# Shaping a minibinder against CutA1

The starting design was a 64-residue helical minibinder against CutA1, a bacterial divalent ion tolerance protein. None of the binders here was made or tested, and all structures and binding effects are predictions.

Target sequence: MDTQTKYVKLEIFIPETHFSQLRNVLRAVGAGQSGNYDSCLAYSHVIGSWRPLEGASPYEGTIGELYEASELKVEVRVDESHLGETMAAIRAVHPYETPVIFTIPLLDENLENR

Starting binder: GELEEVVREFRRLEKQARPDDPRAQRYIRRFKERLASVEKDPDRDAALVVLKELLKFLVEALRQ

Backbone model:
Amino acid sequence: MDTQTKYVKLEIFIPETHFSQLRNVLRAVGAGQSGNYDSCLAYSHVIGSWRPLEGASPYEGTIGELYEASELKVEVRVDESHLGETMAAIRAVHPYETPVIFTIPLLDENLENR
Amino acid sequence: GELEEVVREFRRLEKQARPDDPRAQRYIRRFKERLASVEKDPDRDAALVVLKELLKFLVEALRQ
Repeated sequence: MDTQTKYVKLEIFIPETHFSQLRNVLRAVGAGQSGNYDSCLAYSHVIGSWRPLEGASPYEGTIGELYEASELKVEVRVDESHLGETMAAIRAVHPYETPVIFTIPLLDENLENR
Repeated sequence: GELEEVVREFRRLEKQARPDDPRAQRYIRRFKERLASVEKDPDRDAALVVLKELLKFLVEALRQ
């Protein structure tokens, strides 16, 4: 039996206009929960940059032109066993066709208690 | 309303699941856990999004 919870860190890039929806679905799906606390997030202001290519349907930007926009980088710890529904919930509220979401494995927390 | 429709569909699917199907039973348990907390969640729309996504995972588990 695997007795250890495995965690990943998500880094989610999202326009600030949709942050409240993101925070709320993360809470609702159980992401960012630690003991008797929920909504455990860190977020920072960043400048996102992209150039839509032919065939894209960008939320913001014009095909062929470099686009820059203010975004939030939202960081949250997620139980790996809930990753599927967590990613699905994020995509359900995210305004972009192809949102940038990094999944970063974390070290086993139980090893740190030795 | 829409929450009631999602719960009604969940109950229908729950009856189809075999007690010894661990994948279906996992999403049934998760749906029930999230449903139990929905009344305390300050954002019912967010809770509904999550319940709908869990329902989709249950549907997929039952197709196997």

The binder rested its second and third helices against two target helices. From helix 2, Arg30 formed a salt bridge with target Glu85, hydrogen-bonded to Ser81 and lay against His82, while Arg34 hydrogen-bonded to the backbone of target Ala28. In the following loop, Asp41 paired with target Arg27, Pro42 leaned on the same arginine, and Asp43 hydrogen-bonded to target Asn24.

Along helix 3, Ala46, Val49 and Val50 covered the target's Asn24, Val25, Ala28 and Val29. Farther on, the binder's Glu53, Leu54 and Phe57 met the target's Gly84, Glu85 and Ala88. Each mutant was built from, and compared with, the best design so far, called the working design.

1. Predicted affinity following Arg30→Lys turned out far lower. The arginine had engaged target Ser81, His82 and Glu85, whereas the mutant had no reliable placement on the target. Lysine keeps the positive charge, so arginine's reach and broad hydrogen-bonding head probably mattered too.

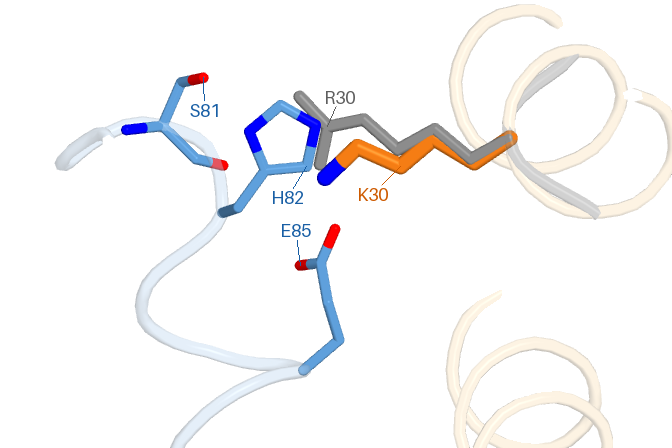
Arg30→Lys overlaid on the earlier pose near target Ser81, His82 and Glu85, with the old side chain gray, the new one orange and target residues blue. Throughout, dashed lines are the polar contacts of just the one model drawn; the text goes by what most predictions agree on, which may be fewer bonds.

2. Arg30→Leu with Leu54→Tyr likely made the binder much looser. Both original residues had touched target Glu85, and no convincing bound arrangement remained. Leucine cannot form a salt bridge and tyrosine needs more room, so either could have contributed.

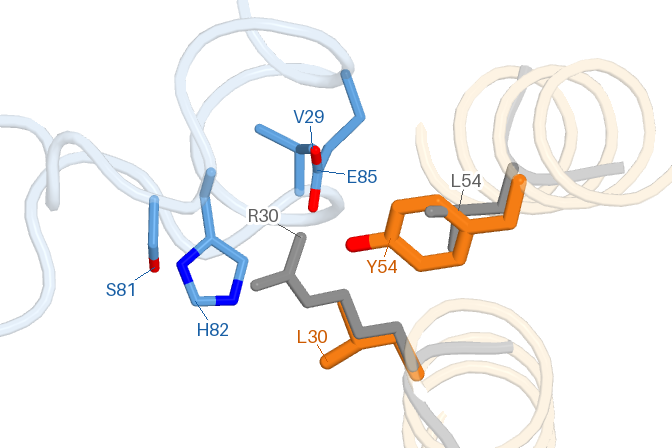
Arg30→Leu and Leu54→Tyr overlaid on the earlier pose, with target Val29, Ser81, His82 and Glu85.

3. My read on Arg34→Glu with Leu54→Ile: probably a loss in modelled affinity. The binder sat differently, with Ile54 against target Ala28 instead of Glu85. Glu34 traded the backbone hydrogen bond to target Ala28 for a salt bridge with Arg27, but also approached target Asp38, whose like charge may have repelled it.

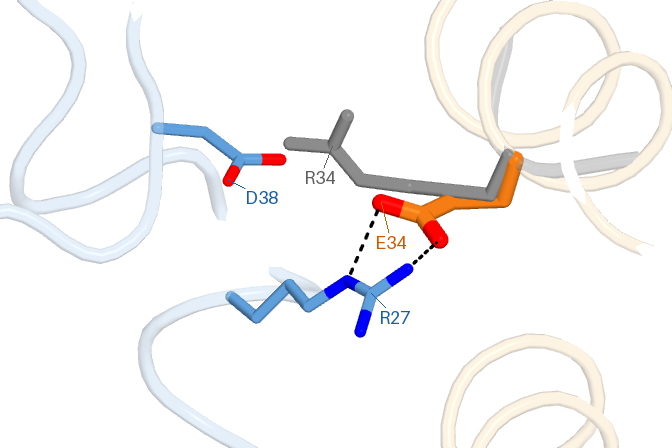
Arg34→Glu beside target Arg27 and Asp38, with the old binder overlaid on the new pose.

4. Versus the working design, Val49→Ile was predicted to bind better, and it was kept. Both side chains touched target Val25, and isoleucine's extra carbon may have filled that hydrophobic spot more snugly. Binder Arg30 also shifted, giving up its hydrogen bonds to target Ser81 for one to the Val29 backbone, and losing its packing against Glu85 while retaining the salt bridge. Binder Arg34 gained contact with Val29 too.

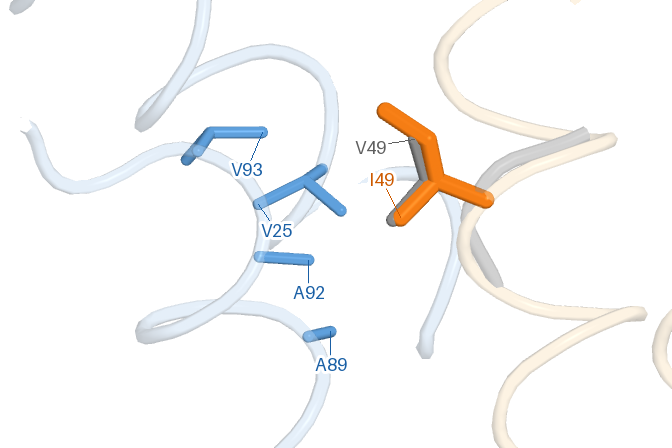
Val49→Ile among target Val25, Ala89, Ala92 and Val93.

5. Computed affinity following Val38→Lys and Ile49→Val came out far lower. Position 38 made no lasting target contact in either form, and the restored valine touched target Val25 and Val93. Undoing the previous gain presumably cost something, but the contacts do not explain so large a drop.

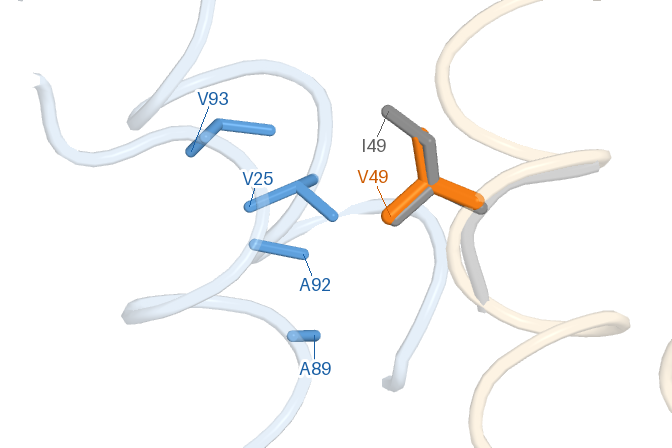
Ile49→Val among target Val25, Ala89, Ala92 and Val93.

6. Arg30→Lys with Ala46→Gln was expected to give a much looser binder. Arg30 had held target Val29, His82 and Glu85, and Ala46 had touched Asn24, but this mutant could not be placed with confidence. Lys30 alone had done similar damage, leaving glutamine's effect unknown.

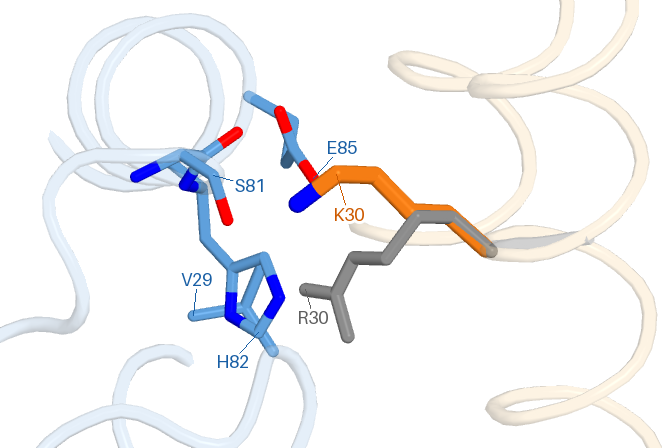
Arg30→Lys overlaid on the earlier pose, with target Val29, Ser81, His82 and Glu85.

7. My read on Pro42→Leu with Phe57→Ala: probably a large loss in predicted affinity. Proline had only grazed target Arg27, while phenylalanine had covered Gly84, Glu85 and Ala88. Neither replacement kept a steady contact. Losing the ring seems the likelier cause, since glycine and alanine leave a shallow surface for a large side chain to cover, though the changes were not separated.

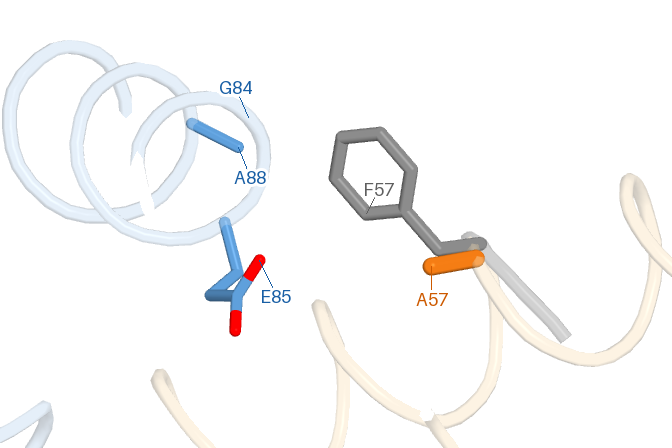
Phe57→Ala opposite target Gly84, Glu85 and Ala88.

8. Against the working design, Arg30→Tyr with Leu54→Phe was computed to bind far worse. No dependable complex emerged. Two aromatic rings near target Glu85 may have crowded the site, and neither could replace the arginine's positive charge.

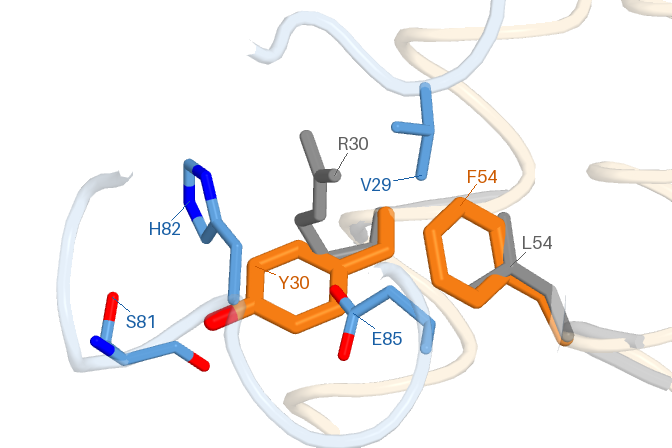
Arg30→Tyr and Leu54→Phe overlaid on the earlier pose, with target Val29, Ser81, His82 and Glu85.

9. Modelled affinity after Arg34→Phe and Ala46→Ser turned out far lower. The old residues had met target Ala28, Val29 and Asn24, whereas the mutant's position was uncertain. Phenylalanine's side chain cannot donate a hydrogen bond to the Ala28 backbone, which may be part of the reason.

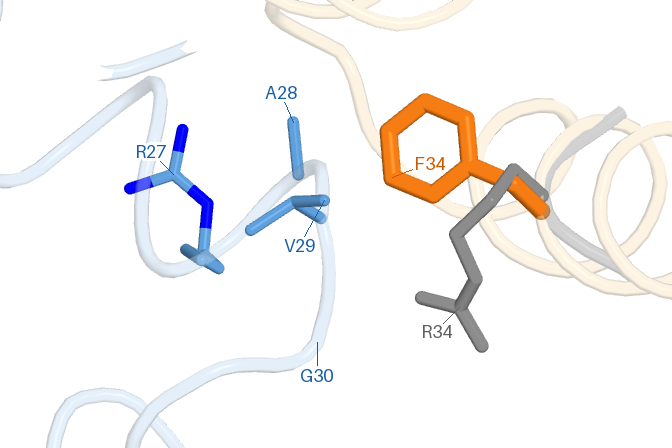
Arg34→Phe overlaid on the earlier pose, with target Arg27, Ala28, Val29 and Gly30.

10. Arg34→Gln with Ala46→Leu likely loosened the modelled binding greatly. Again there was no trustworthy placement. Glutamine can donate hydrogen bonds but may have fallen short of target Ala28, and leucine may have been too bulky for alanine's place beside target Asn24.

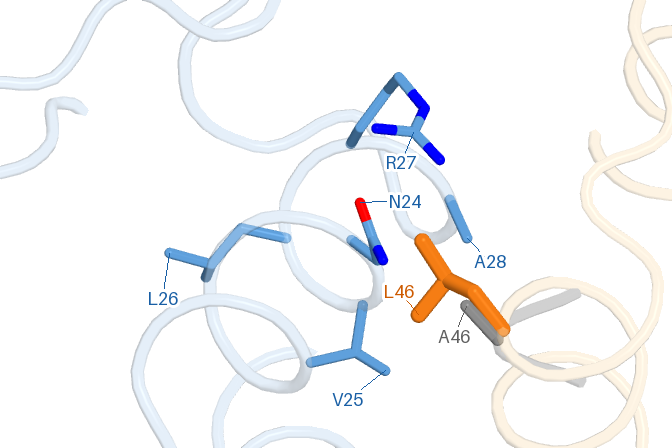
Ala46→Leu overlaid on the earlier pose, with target Asn24 through Ala28.

11. My read on Arg30→Met with Arg34→Asn: probably a steep fall in computed affinity. The arginines had hydrogen-bonded to the backbone of target Val29 and Ala28, and their neutral replacements left no clear binding mode. Carbonyls exposed at the end of a helix suit long, positive donors, which plausibly explains the loss.

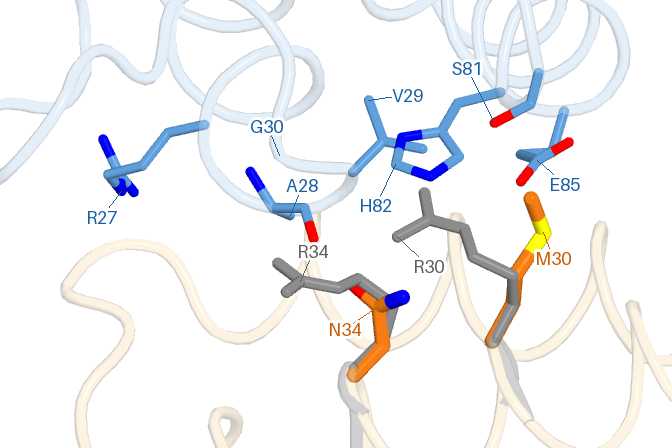
Arg30→Met and Arg34→Asn overlaid on the earlier pose, with target Arg27 through Gly30, Ser81, His82 and Glu85.

12. Versus the working design, Arg30→Ala was predicted to bind far worse. Alanine kept none of the contacts with target Val29, His82 or Glu85. As a lone change, it showed how heavily the modelled interface relied on this arginine.

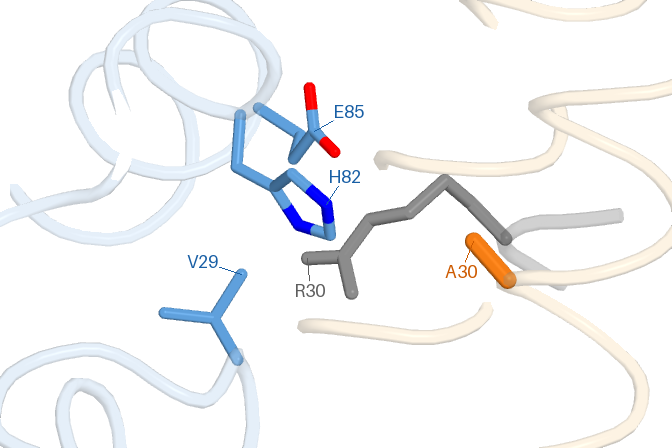
Arg30→Ala near target Val29, His82 and Glu85.

13. Predicted affinity following Asp41→Trp and Ala47→Val came out lower. Tryptophan lay against target Arg27, where aspartate had made a salt bridge, and position 47 only brushed target Ala28 either way. The lost charge pair is the more apparent explanation.

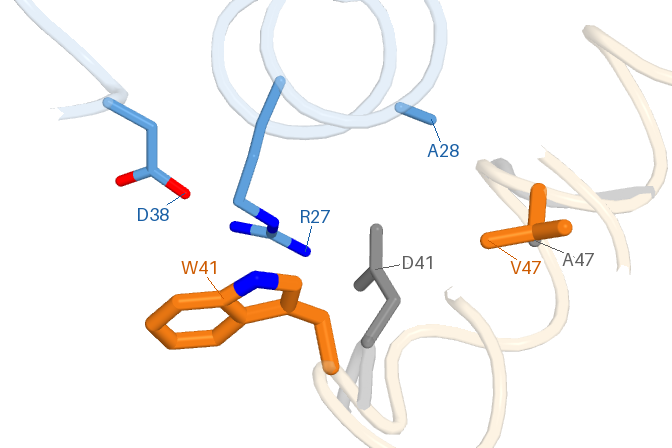
Asp41→Trp and Ala47→Val with target Arg27, Ala28 and Asp38.

14. Asp43→Glu with Glu53→Ile was expected to make a tighter binder, and both changes entered the working design. Glu53 had touched only target Ala88, whereas isoleucine also reached Glu85 and Ala89. Glu43 stayed against target Asn24 without the hydrogen bond, and binder Phe57 lost contact with Ala88. Putting a hydrophobic group beside the alanines, and removing a negative charge near Glu85, may have outweighed those losses.

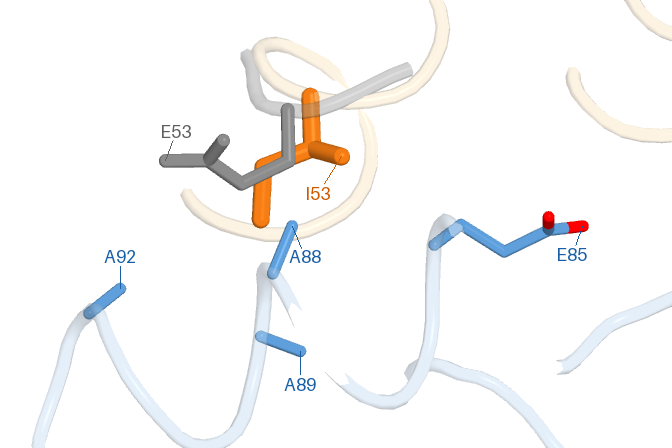
Glu53→Ile against target Glu85, Ala88, Ala89 and Ala92.

15. My read on Tyr27→Lys with Glu43→Ile: probably a loss in modelled affinity. Binder Tyr27 had skimmed target Glu85, and lysine formed no lasting contact despite its complementary charge. Ile43 touched target Asn24 as glutamate had. These small differences do not clearly explain the result.

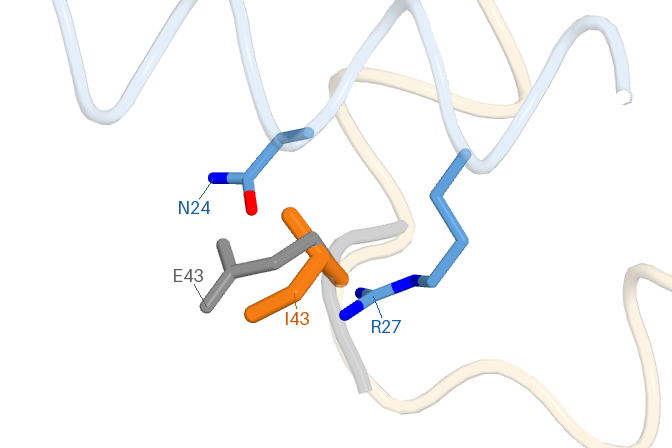
Glu43→Ile beside target Asn24 and Arg27.

16. Compared with the working design, Pro42→Ala with Ile53→His was computed to bind far worse. The mutant had no well-defined seat on the target. Polar histidine may have fitted poorly where isoleucine met target Glu85, Ala88 and Ala89. Proline's contact with target Arg27 had been marginal, but its rigidity may have supported the loop.

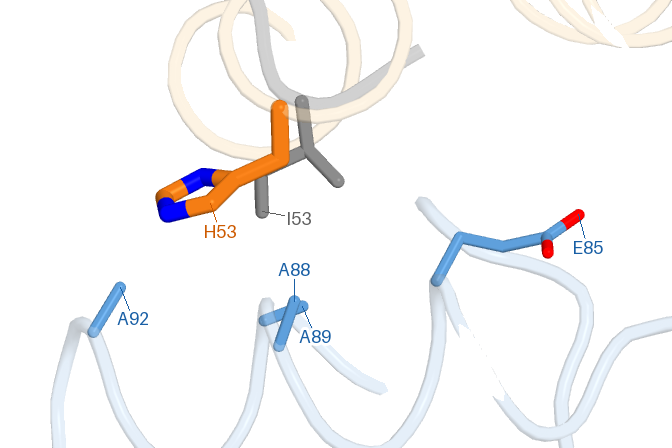
Ile53→His overlaid on the earlier pose, with target Glu85, Ala88, Ala89 and Ala92.

17. Predicted affinity following Asp41→Glu and Glu43→Asp turned out higher, and both changes were kept. The longer Glu41 preserved the salt bridge to target Arg27 and also reached Ala28. Asp43 recovered its hydrogen bond to target Asn24, and binder Pro42 settled against Arg27. With the charges unaltered, better-matched side-chain lengths probably helped, though neither change can take sole credit.

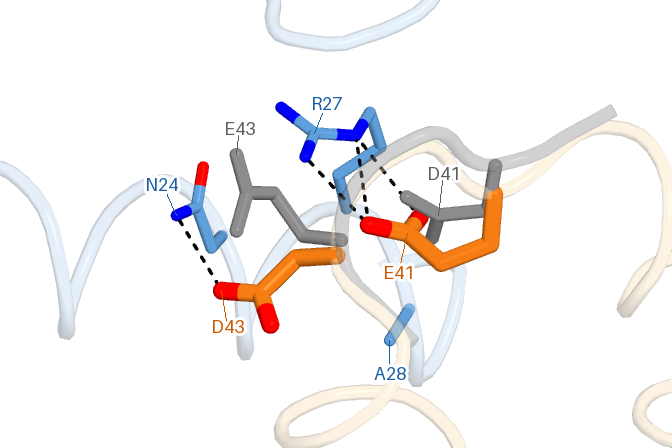
Asp41→Glu and Glu43→Asp with target Asn24, Arg27 and Ala28.

That mutant was the best design overall. It carried Asp41→Glu, Val49→Ile and Glu53→Ile relative to the start, and was predicted to bind far better than the starting design, with a confidently modelled interface.

Final binder: GELEEVVREFRRLEKQARPDDPRAQRYIRRFKERLASVEKEPDRDAALIVLKILLKFLVEALRQ

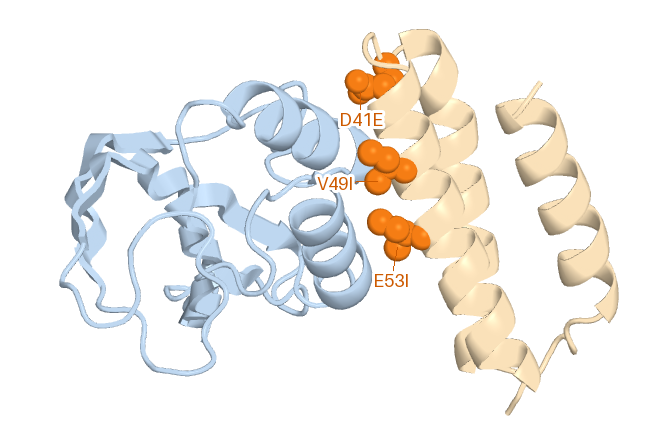
The final complex, with the target pale blue, the binder pale orange and side chains that differ from the start as orange spheres.

On this face of CutA1, the predictions favored arginines on the binder's second helix. The clearest case was Arg30, which linked target Glu85, His82 and the Val29 backbone, and which even lysine could not replace. Arg34 held the backbone of target Ala28, although it was only ever changed alongside another residue. In the final model, binder Arg26 also engaged target Glu85 and the Ser81 backbone.

In the loop, the predictions favored acids of suitable length: Glu41 for target Arg27 and Asp43 for target Asn24, with Pro42 between them. On helix 3 they favored a small Ala46, isoleucine over valine at 49, and hydrophobic cover, with Val50 over target Ala28 and Val29, and Ile53, Leu54 and Phe57 around target Glu85 and its small neighbors.

They argued most firmly against replacing Arg30. With less certainty, because the changes came in pairs, they also argued against an acid at 34 near target Asp38, losing the charge at 41, bulk at 46, histidine at 53, aromatic rings at 54 and trimming Phe57.